The binder covered a mostly helical patch on a type II haloacid dehalogenase from Cytophagales. Two prolines and a leucine gave this surface some exposed nonpolar area, set among acidic, basic and other polar side chains on the helices and adjoining loops. Every structure and effect reported here came from a computed prediction of the interface, and none was measured.

Target sequence: MNKLKLILFDVNETLLDLSPMEQRMNQAFENENAFKLWFYLMLQYAWVENSIGTYSNLGEVGKATMSMLNKQLGKSVTEQKQQELLRMIRSLKPHPDVKPALAQLKEAGFRLVSFTNSAQQVAEEQMRNAGLDEYLEEIMSVDLVQKYKPAPETYLKAINHLNASPEETLFIAAHGWDVAGAANAGLQTGFIDRPGQALYPLAPTPTYQGKTLLELASQLTTL

Starting minibinder, 87 residues: MSEAELILLRILRGYLDDQIEEAEDPVERERFEILKEMVEELIEFYEENGDDEDAKLGGFTPEEYFEMILEYFAFIMRRRRRRRRRR

Predicted complex (target, then binder):
């Protein structure tokens, strides 16, 4: 019944702490909500790409939407400063629970793979800079699919590439929309209740929940 | 975070240094190295933010982070007990 072999991890906010970038971006835009607005705008336009049948990688979408935010807020943040802010995404630190959890899960024999909307090169740089690449069998991006999560084919093509079935796969994320997408694709799901995040109440309840990845690792390794 | 907790963290760091140096099993050494990184990060946080009650580390209060350190330490010690009984 519970024959999990593969764990897929979302990256941004799930594994990596976005708060330093949030602080710097709010400062630069002189608006305490600038980062949150930008992050939602970036996701919104990633999903516009899905709906209109185009694909620009998340680096391009992120750059474009930061420029849009600058205009929408009536700010004059220079293009150079915007690029400096965007580069921060590549060197974010993991949350403190992540390394111990990944080590525990790897020791238990799970296959560990990251799966992100970020472009492949960015994802690889993020995992290397965070010191997480040594725990991961593979670092995957939706670039493989040319379509953004939560479109169901993204999860299905990722696990097919890994020679795994939905029933053997757990997807872990801190975003309600991502958990909902993975559940809809037939994967088992885990939710990390990071501050400011929430489940989508109309989607299936995740199999595993906790406030930290270490709590989920403990649940997964004591059974 | 109290001054007592910072003292305990520094003591734990010293203990972890010894365990890392003495470890013969690479997996056990890695566990202690990860725990040491967590301890050092919390020590640095207190040294930089000691009088700021609202400061957080990665979205965690210092007390929540200290609890994570203790939980992972307990995990390490349980794995060590299992290994010793087989050897």
């Amino acid at each position: 019944m519970n024959k999990l072999k593969l764990i897929l991890f979302d990256v941004n906010e799930t594994l990596l702490d976005l708060s330093p970038m949030e602080q710097r971006m709010n400062q630069a835009f002189e608006n305490e909500n600038a980062f949150k607005l930008w992050f939602y705008l970036m996701l919104q336009y990633a999903w516009v790409e899905n709906s209109i049948g185009t694909y620009s990688n998340l680096g391009e979408v992120g750059k474009a939407t930061m420029s849009m935010l600058n205009k929408q807020l009536g700010k004059s943040v220079t293009e150079q400063k915007q690029q400096e802010l965007l580069r921060m995404i590549r060197s974010l630190k993991p949350h403190p629970d992540v390394k111990p959890a990944l080590a525990q899960l790897k020791e238990a024999g799970f296959r560990l793979v990251s799966f992100t909307n970020s472009a492949q090169q960015v994802a690889e740089e993020q995992m290397r800079n965070a010191g997480l690449d040594e725990y991961l069998e593979e670092i995957m991006s939706v670039d493989l699919v040319q379509k953004y999560k939560p479109a169901p084919e993204t999860y299905l093509k990722a696990i097919n590439h890994l020679n795994a079935s939905p029933e053997e796969t757990l997807f872990i994320a801190a975003h309600g929309w991502d958990v909902a997408g993975a559940a809809n694709a037939g994967l088992q799901t885990g939710f990390i209740d990071r501050p400011g995040q929430a489940l989508y109440p109309l989607a299936p309840t995740p199999t595993y929940q906790g406030k930290t990845l270490l709590e989920l690792a403990s649940q997964l390794t004591t059974l | 975070m109290s001054e007592a907790e910072l003292i305990l963290l520094r003591i734990l760091r010293g203990y972890l240094d010894d365990q890392i140096e003495e470890a013969e099993d690479p997996v056990e050494r890695e566990r202690f190295e990860i725990l040491k990184e967590m301890v050092e990060e919390l020590i640095e946080f207190y040294e930089e933010n000691g009088d700021d009650e609202d400061a957080k580390l990665g979205g965690f209060t210092p007390e929540e982070y200290f609890e994570m350190i203790l939980e992972y330490f307990a995990f390490i010690m349980r794995r060590r007990r299992r290994r010793r009984r087989r050897r």

The binder met the target with its second and third helices and the loop between them. Its Phe60, Tyr65 and Met68 gathered around target Pro96, while its Ile34, Met38 and Tyr72 lay against target Pro100. Binder Glu37 and Arg31 formed salt bridges with target Lys99 and Glu107, respectively. A script chose the substitutions, and each trial was built on and compared with the current lead, the best design up to that point.

## Trial 1: R31D and F60L

Binder Arg31, in helix 2, paired with target Glu107, and binder Phe60, in the loop, rested on target Pro96 and Thr212. With R31D and F60L, predicted binding was weaker than that of the starting design, which remained the lead.

The variant could not be placed reliably on the target, so its contacts were unknown. Aspartate would turn an attraction to Glu107 into a repulsion, and leucine would offer the proline less surface than an aromatic ring. Either could have caused the loss.

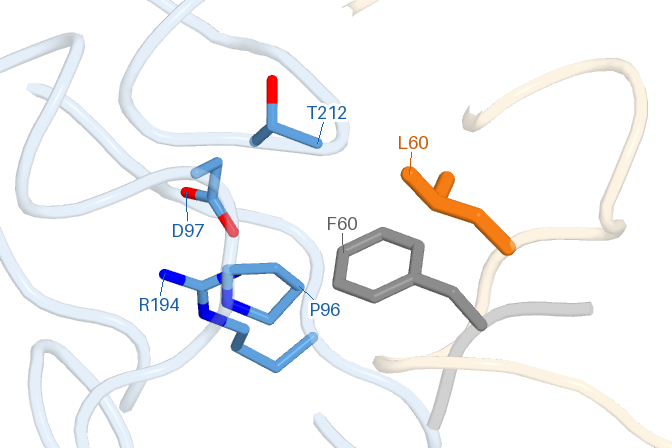
F60L beside target Pro96, Asp97, Arg194 and Thr212, with the old side chain gray, the new one orange and target residues blue. Each close-up shows one of several predicted models, with close polar atoms joined by dashes; a bond that most other predictions lack is treated as absent in the text.

## Trial 2: R79A

Binder Arg79, in helix 3, only grazed target Glu107. The R79A variant was predicted to bind about as strongly as the current lead and was not kept. Alanine made no lasting contact with the target, which suggested that the arginine had contributed little despite its complementary charge.

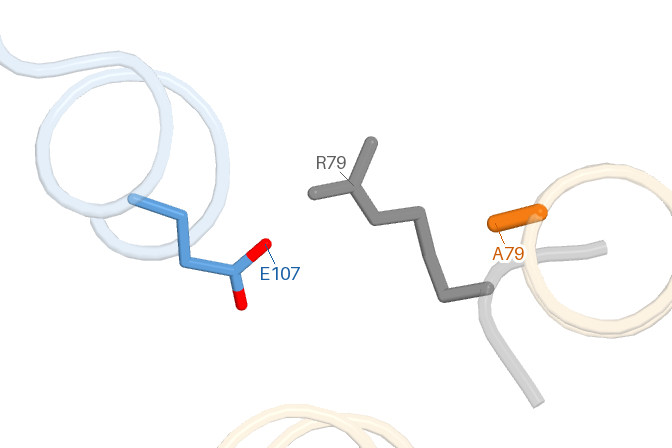
R79A near target Glu107.

## Trial 3: L57Y and F75V

Binder Leu57, in the loop, had no consistent target contact, while Phe75, in helix 3, lay against target Gln104. What L57Y and F75V did was boost predicted binding, and both were carried forward.

Tyr57 reached target Pro96, Val75 still met Gln104, and binder Glu71 gained contact with target Leu214. Aromatic rings often sit well on proline, and the smaller valine may have let helix 3 settle differently. Neither substitution was tried alone, so the gain belonged to the pair.

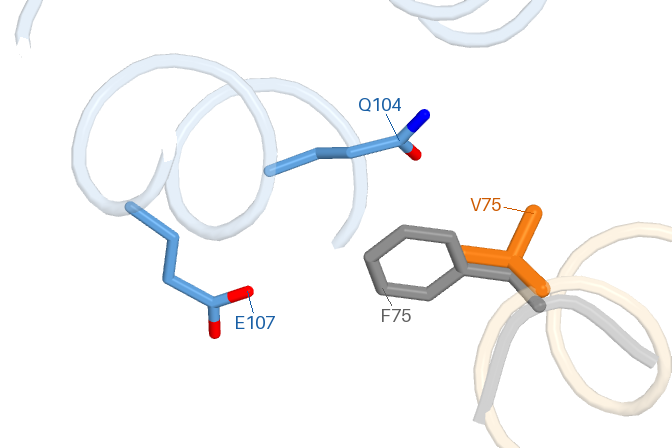
F75V beside target Gln104 and Glu107.

## Trial 4: V27I and I34V

In binder helix 2, Val27 touched target Glu107, and Ile34 sat against target Lys99 and Pro100. Evaluated together, V27I and I34V gave a binder predicted to bind far more weakly than the current lead, and both were dropped.

The new residues kept the same partners. Binder Glu37 gained packing against Lys99, while binder Val75 lost its contact with target Gln104. Removing a methyl group at position 34 may have loosened the fit over Pro100, but the contacts did not explain so large a loss, and V27I could have shared in it.

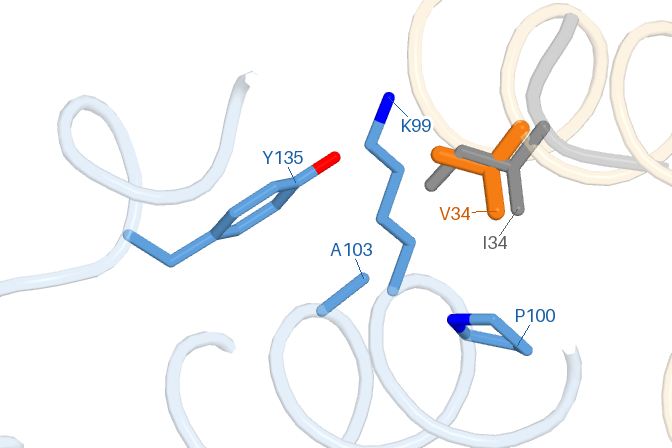
I34V among target Lys99, Pro100, Ala103 and Tyr135.

## Trial 5: M68L

Binder Met68, in helix 3, lay on target Pro96 and Asp97. The predicted effect of M68L was stronger binding, and the variant became the current lead.

Leu68 kept both contacts and added target Leu214, although binder Val75 lost touch with target Gln104. The branched side chain probably filled the space between the target's proline and leucine better, and it also has less flexibility to give up on binding than methionine. As the only substitution, it could be credited with the gain.

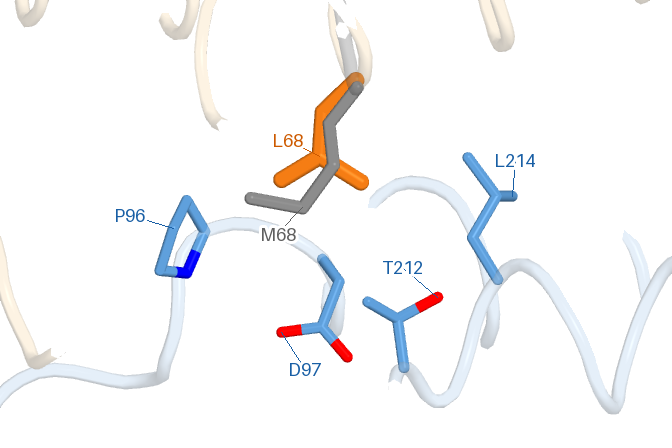
M68L among target Pro96, Asp97, Thr212 and Leu214.

## Trial 6: V27Q, R31F and R79Y

Binder Val27 and Arg31 both touched target Glu107, the arginine also through its salt bridge, while binder Arg79 now lay against target Leu223. With V27Q, R31F and R79Y, computed binding went up, and all three were carried forward.

Phe31 spread across target Ala103, Gln104 and Glu107, and Gln27 and Tyr79 also met Glu107. Binder Val75 regained Gln104, and binder Arg82 formed a salt bridge with Glu107. The design thus kept a charge partner for the glutamate while covering more of the target helix. Rings can pack on the carbon stems of polar side chains, which plausibly helped, though the individual contributions were not separated.

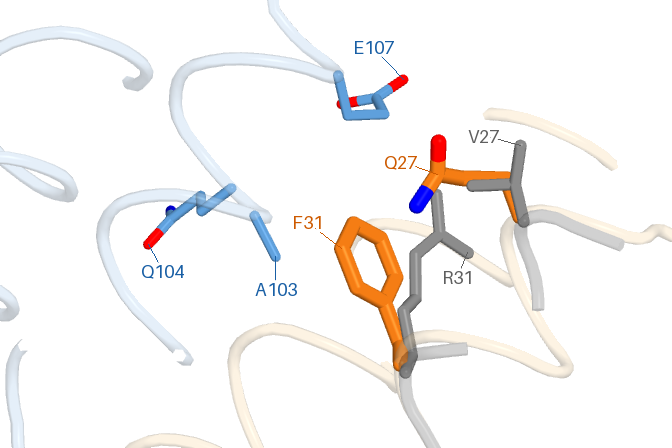
R31F and V27Q beside target Ala103, Gln104 and Glu107.

## Trial 7: E30W, M38F and R82Y

In binder helix 2, Glu30 hydrogen-bonded to target Tyr135 near the like charge of target Glu134, and Met38 touched target Pro100. Binder Arg82, in helix 3, paired with target Glu107. The variant with E30W, M38F and R82Y had far weaker predicted binding than the current lead and was discarded.

No dependable model of the complex emerged. The bulkier rings at positions 30 and 38 may have crowded the interface, and tyrosine could not replace the charge of Arg82, but the cause remained uncertain.

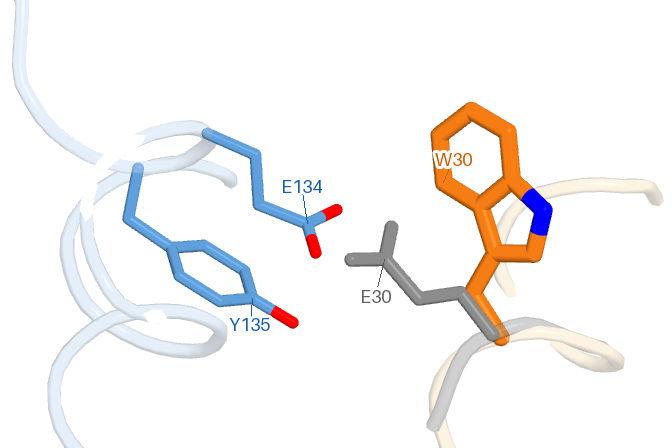
E30W near target Glu134 and Tyr135, with the variant laid onto the earlier design's pose.

## Trial 8: E30Y, Y57F and Y79M

Binder Glu30 held its hydrogen bond to target Tyr135, Tyr57 by now only brushed target Pro96, and Tyr79 rested on target Glu107. The variant with E30Y, Y57F and Y79M was expected to bind much less strongly, so the current lead stood.

Tyr30 hydrogen-bonded to target Glu134 and Tyr135 and packed against the latter. However, Phe57 had no stable contact, Met79 only skimmed target Gln104 and Glu107, and binder Arg82 lost its salt bridge. The losses around Glu107 may have outweighed the new bonds, or a ring at position 30 may have been costly despite its attractive contacts.

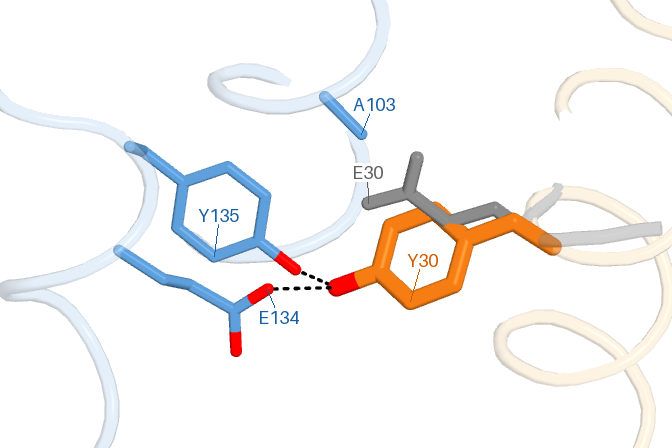
E30Y beside target Ala103, Glu134 and Tyr135.

## Trial 9: R81A

Binder Arg81, in helix 3, made no regular contact with the target. R81A essentially left predicted binding as it was and was not adopted. Alanine found no partner either, consistent with a position outside the interface, even though its neighbor Arg82 took part.

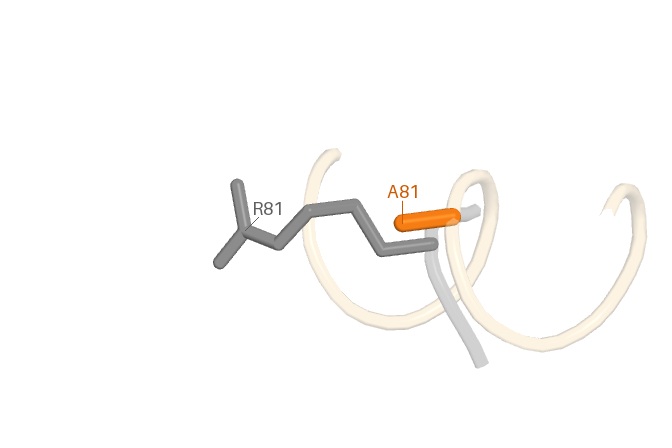
R81A, with no target residue close enough to be drawn.

## Trial 10: I11F and D17E

Binder Ile11 and Asp17 lay in helix 1, neither in steady contact with the target. When I11F and D17E were evaluated, the binder was predicted to bind about as strongly as the current lead, which was retained. Neither new residue engaged the target, probably because this helix lay away from the contact face.

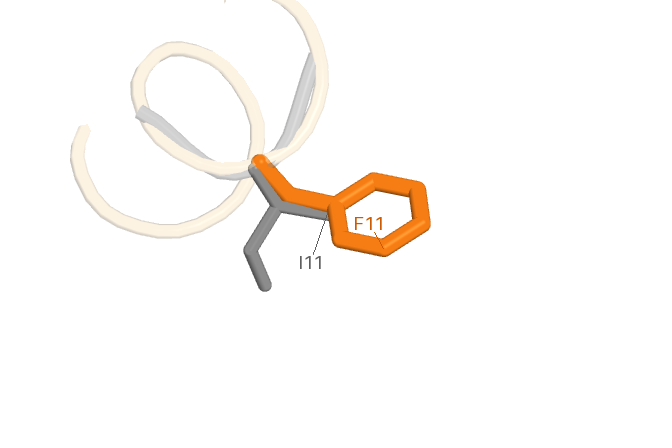
I11F, with no target residue near enough to show.

## Trial 11: E41D

Binder Glu41, in helix 2, had no persistent target partner. The computed effect of E41D was that binding became neither stronger nor weaker, and it was not kept. Aspartate also stayed clear of the target, so shortening the side chain while preserving its charge apparently changed little.

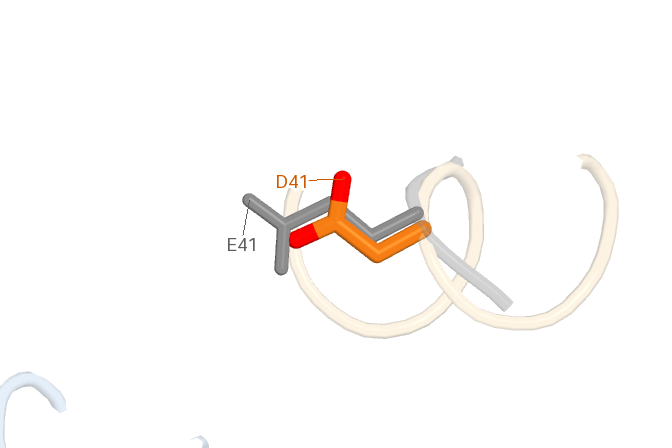
E41D, with no target residue within drawing range.

## Trial 12: L68K, E71A and Y79L

Along binder helix 3, Leu68 touched target Pro96, Asp97 and Leu214, Glu71 met target Leu214, and Tyr79 lay on target Glu107. With L68K, E71A and Y79L, predicted binding went down sharply, and none was carried forward.

The variant's placement was too uncertain to assign contacts. Lysine would put a charge into a largely nonpolar space, a cost that nearby Asp97 might not repay. That made L68K a plausible cause, although the smaller residues at 71 and 79 could also have given up packing.

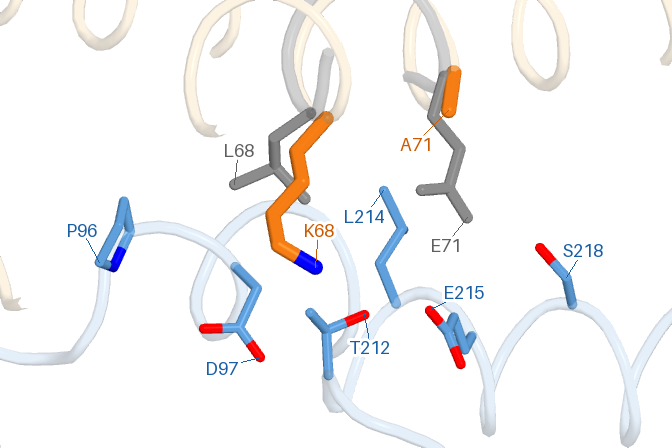
L68K and E71A near target Pro96, Asp97, Leu214 and Glu215, with the variant laid onto the earlier design's pose.

## Trial 13: F31H and F60M

Binder Phe31 covered target Ala103, Gln104 and Glu107, and binder Phe60 covered target Pro96, Asp97 and Thr212. For the F31H and F60M variant, modelled binding was weaker than that of the current lead, which stayed in place.

His31 retained only Ala103, and Met60 only Pro96. A smaller, more polar ring and a flexible chain each covered less of the target than phenylalanine had, and either loss could have mattered.

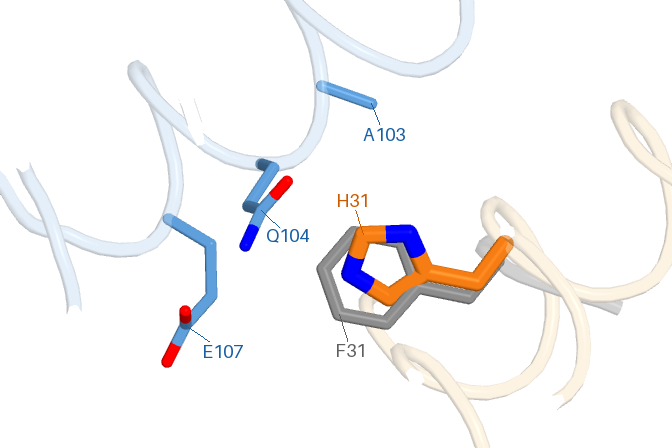
F31H beside target Ala103, Gln104 and Glu107.

## Trial 14: E71Q

Binder Glu71 lay against target Leu214. The E71Q variant was expected to bind about as strongly as the current lead and was not adopted. Gln71 made only a glancing contact with the leucine, suggesting that neither the negative charge nor close packing at this position was essential.

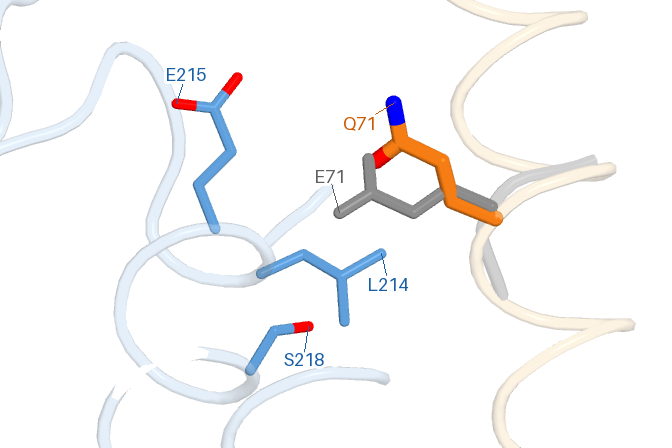
E71Q near target Leu214, Glu215 and Ser218.

## Trial 15: F31H, Y57S and G58A

Binder Phe31 spanned target Ala103, Gln104 and Glu107. In the binder's loop, Tyr57 lightly touched target Pro96, and the backbone of Gly58 hydrogen-bonded to target His95. What F31H, Y57S and G58A did was reduce predicted binding, and they were dropped.

His31 again kept only Ala103, Ser57 had no lasting contact, and Ala58 rested on Pro96 with no hydrogen bond to His95. Binder Arg82 also lost its salt bridge with Glu107. A second loss involving histidine pointed toward phenylalanine at position 31, but the loop substitutions may have contributed.

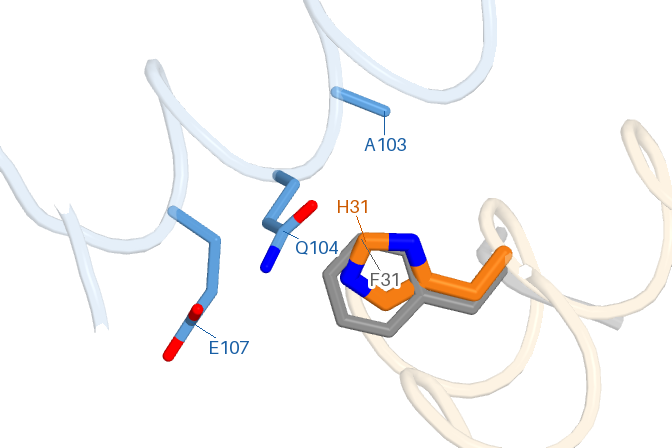
F31H with target Ala103, Gln104 and Glu107.

## The resulting design

The best design overall came from trial 6. It carried V27Q, R31F, L57Y, M68L, F75V and R79Y, was predicted to bind far better than the starting design, and had a confidently modelled interface.

Final sequence: MSEAELILLRILRGYLDDQIEEAEDPQEREFFEILKEMVEELIEFYEENGDDEDAKYGGFTPEEYFELILEYFAVIMRYRRRRRRRR

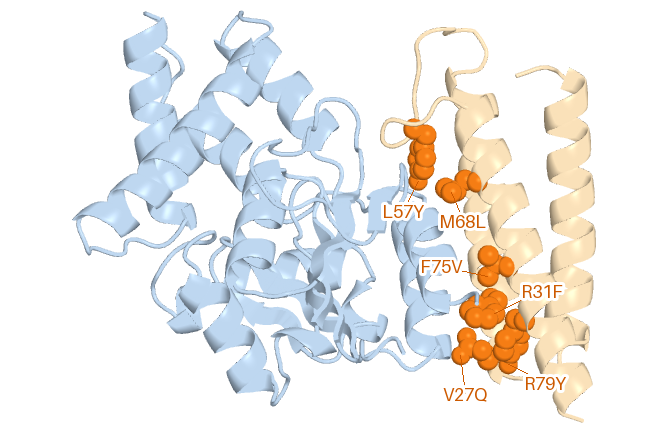
The whole final complex, with the target pale blue, the binder pale orange and the side chains that differ from the start as orange spheres.

## What the predictions favored

The predictions favored close nonpolar cover over target Pro96, Pro100 and Leu214. The clearest evidence was for leucine at binder position 68, spanning Pro96, Asp97 and Leu214. Phenylalanine at binder position 60 and isoleucine at 34 also looked worth keeping, although their replacements were tried only alongside other substitutions. Binder Met38, Tyr65 and Tyr72 completed this cover, with Tyr72 also hydrogen-bonding to the backbone of Pro100; the two tyrosines were never varied.

Along target Ala103, Gln104 and Glu107, the favored combination was phenylalanine at binder position 31, tyrosine at 79, glutamine at 27 and valine at 75, with Arg82 supplying the charge partner. The best design also held polar links from binder Glu37 to target Lys99, from binder Glu30 to target Tyr135, and from the backbone of binder Gly58 to target His95.

Substitutions at binder positions 11, 17, 41 and 81, and E71Q, made little predicted difference. The choices to avoid, each inferred from combined substitutions, were a charge at binder position 68, aspartate or histidine at 31, a nonaromatic residue at 60, a shorter side chain at 34, and bulky rings at 30 or 38.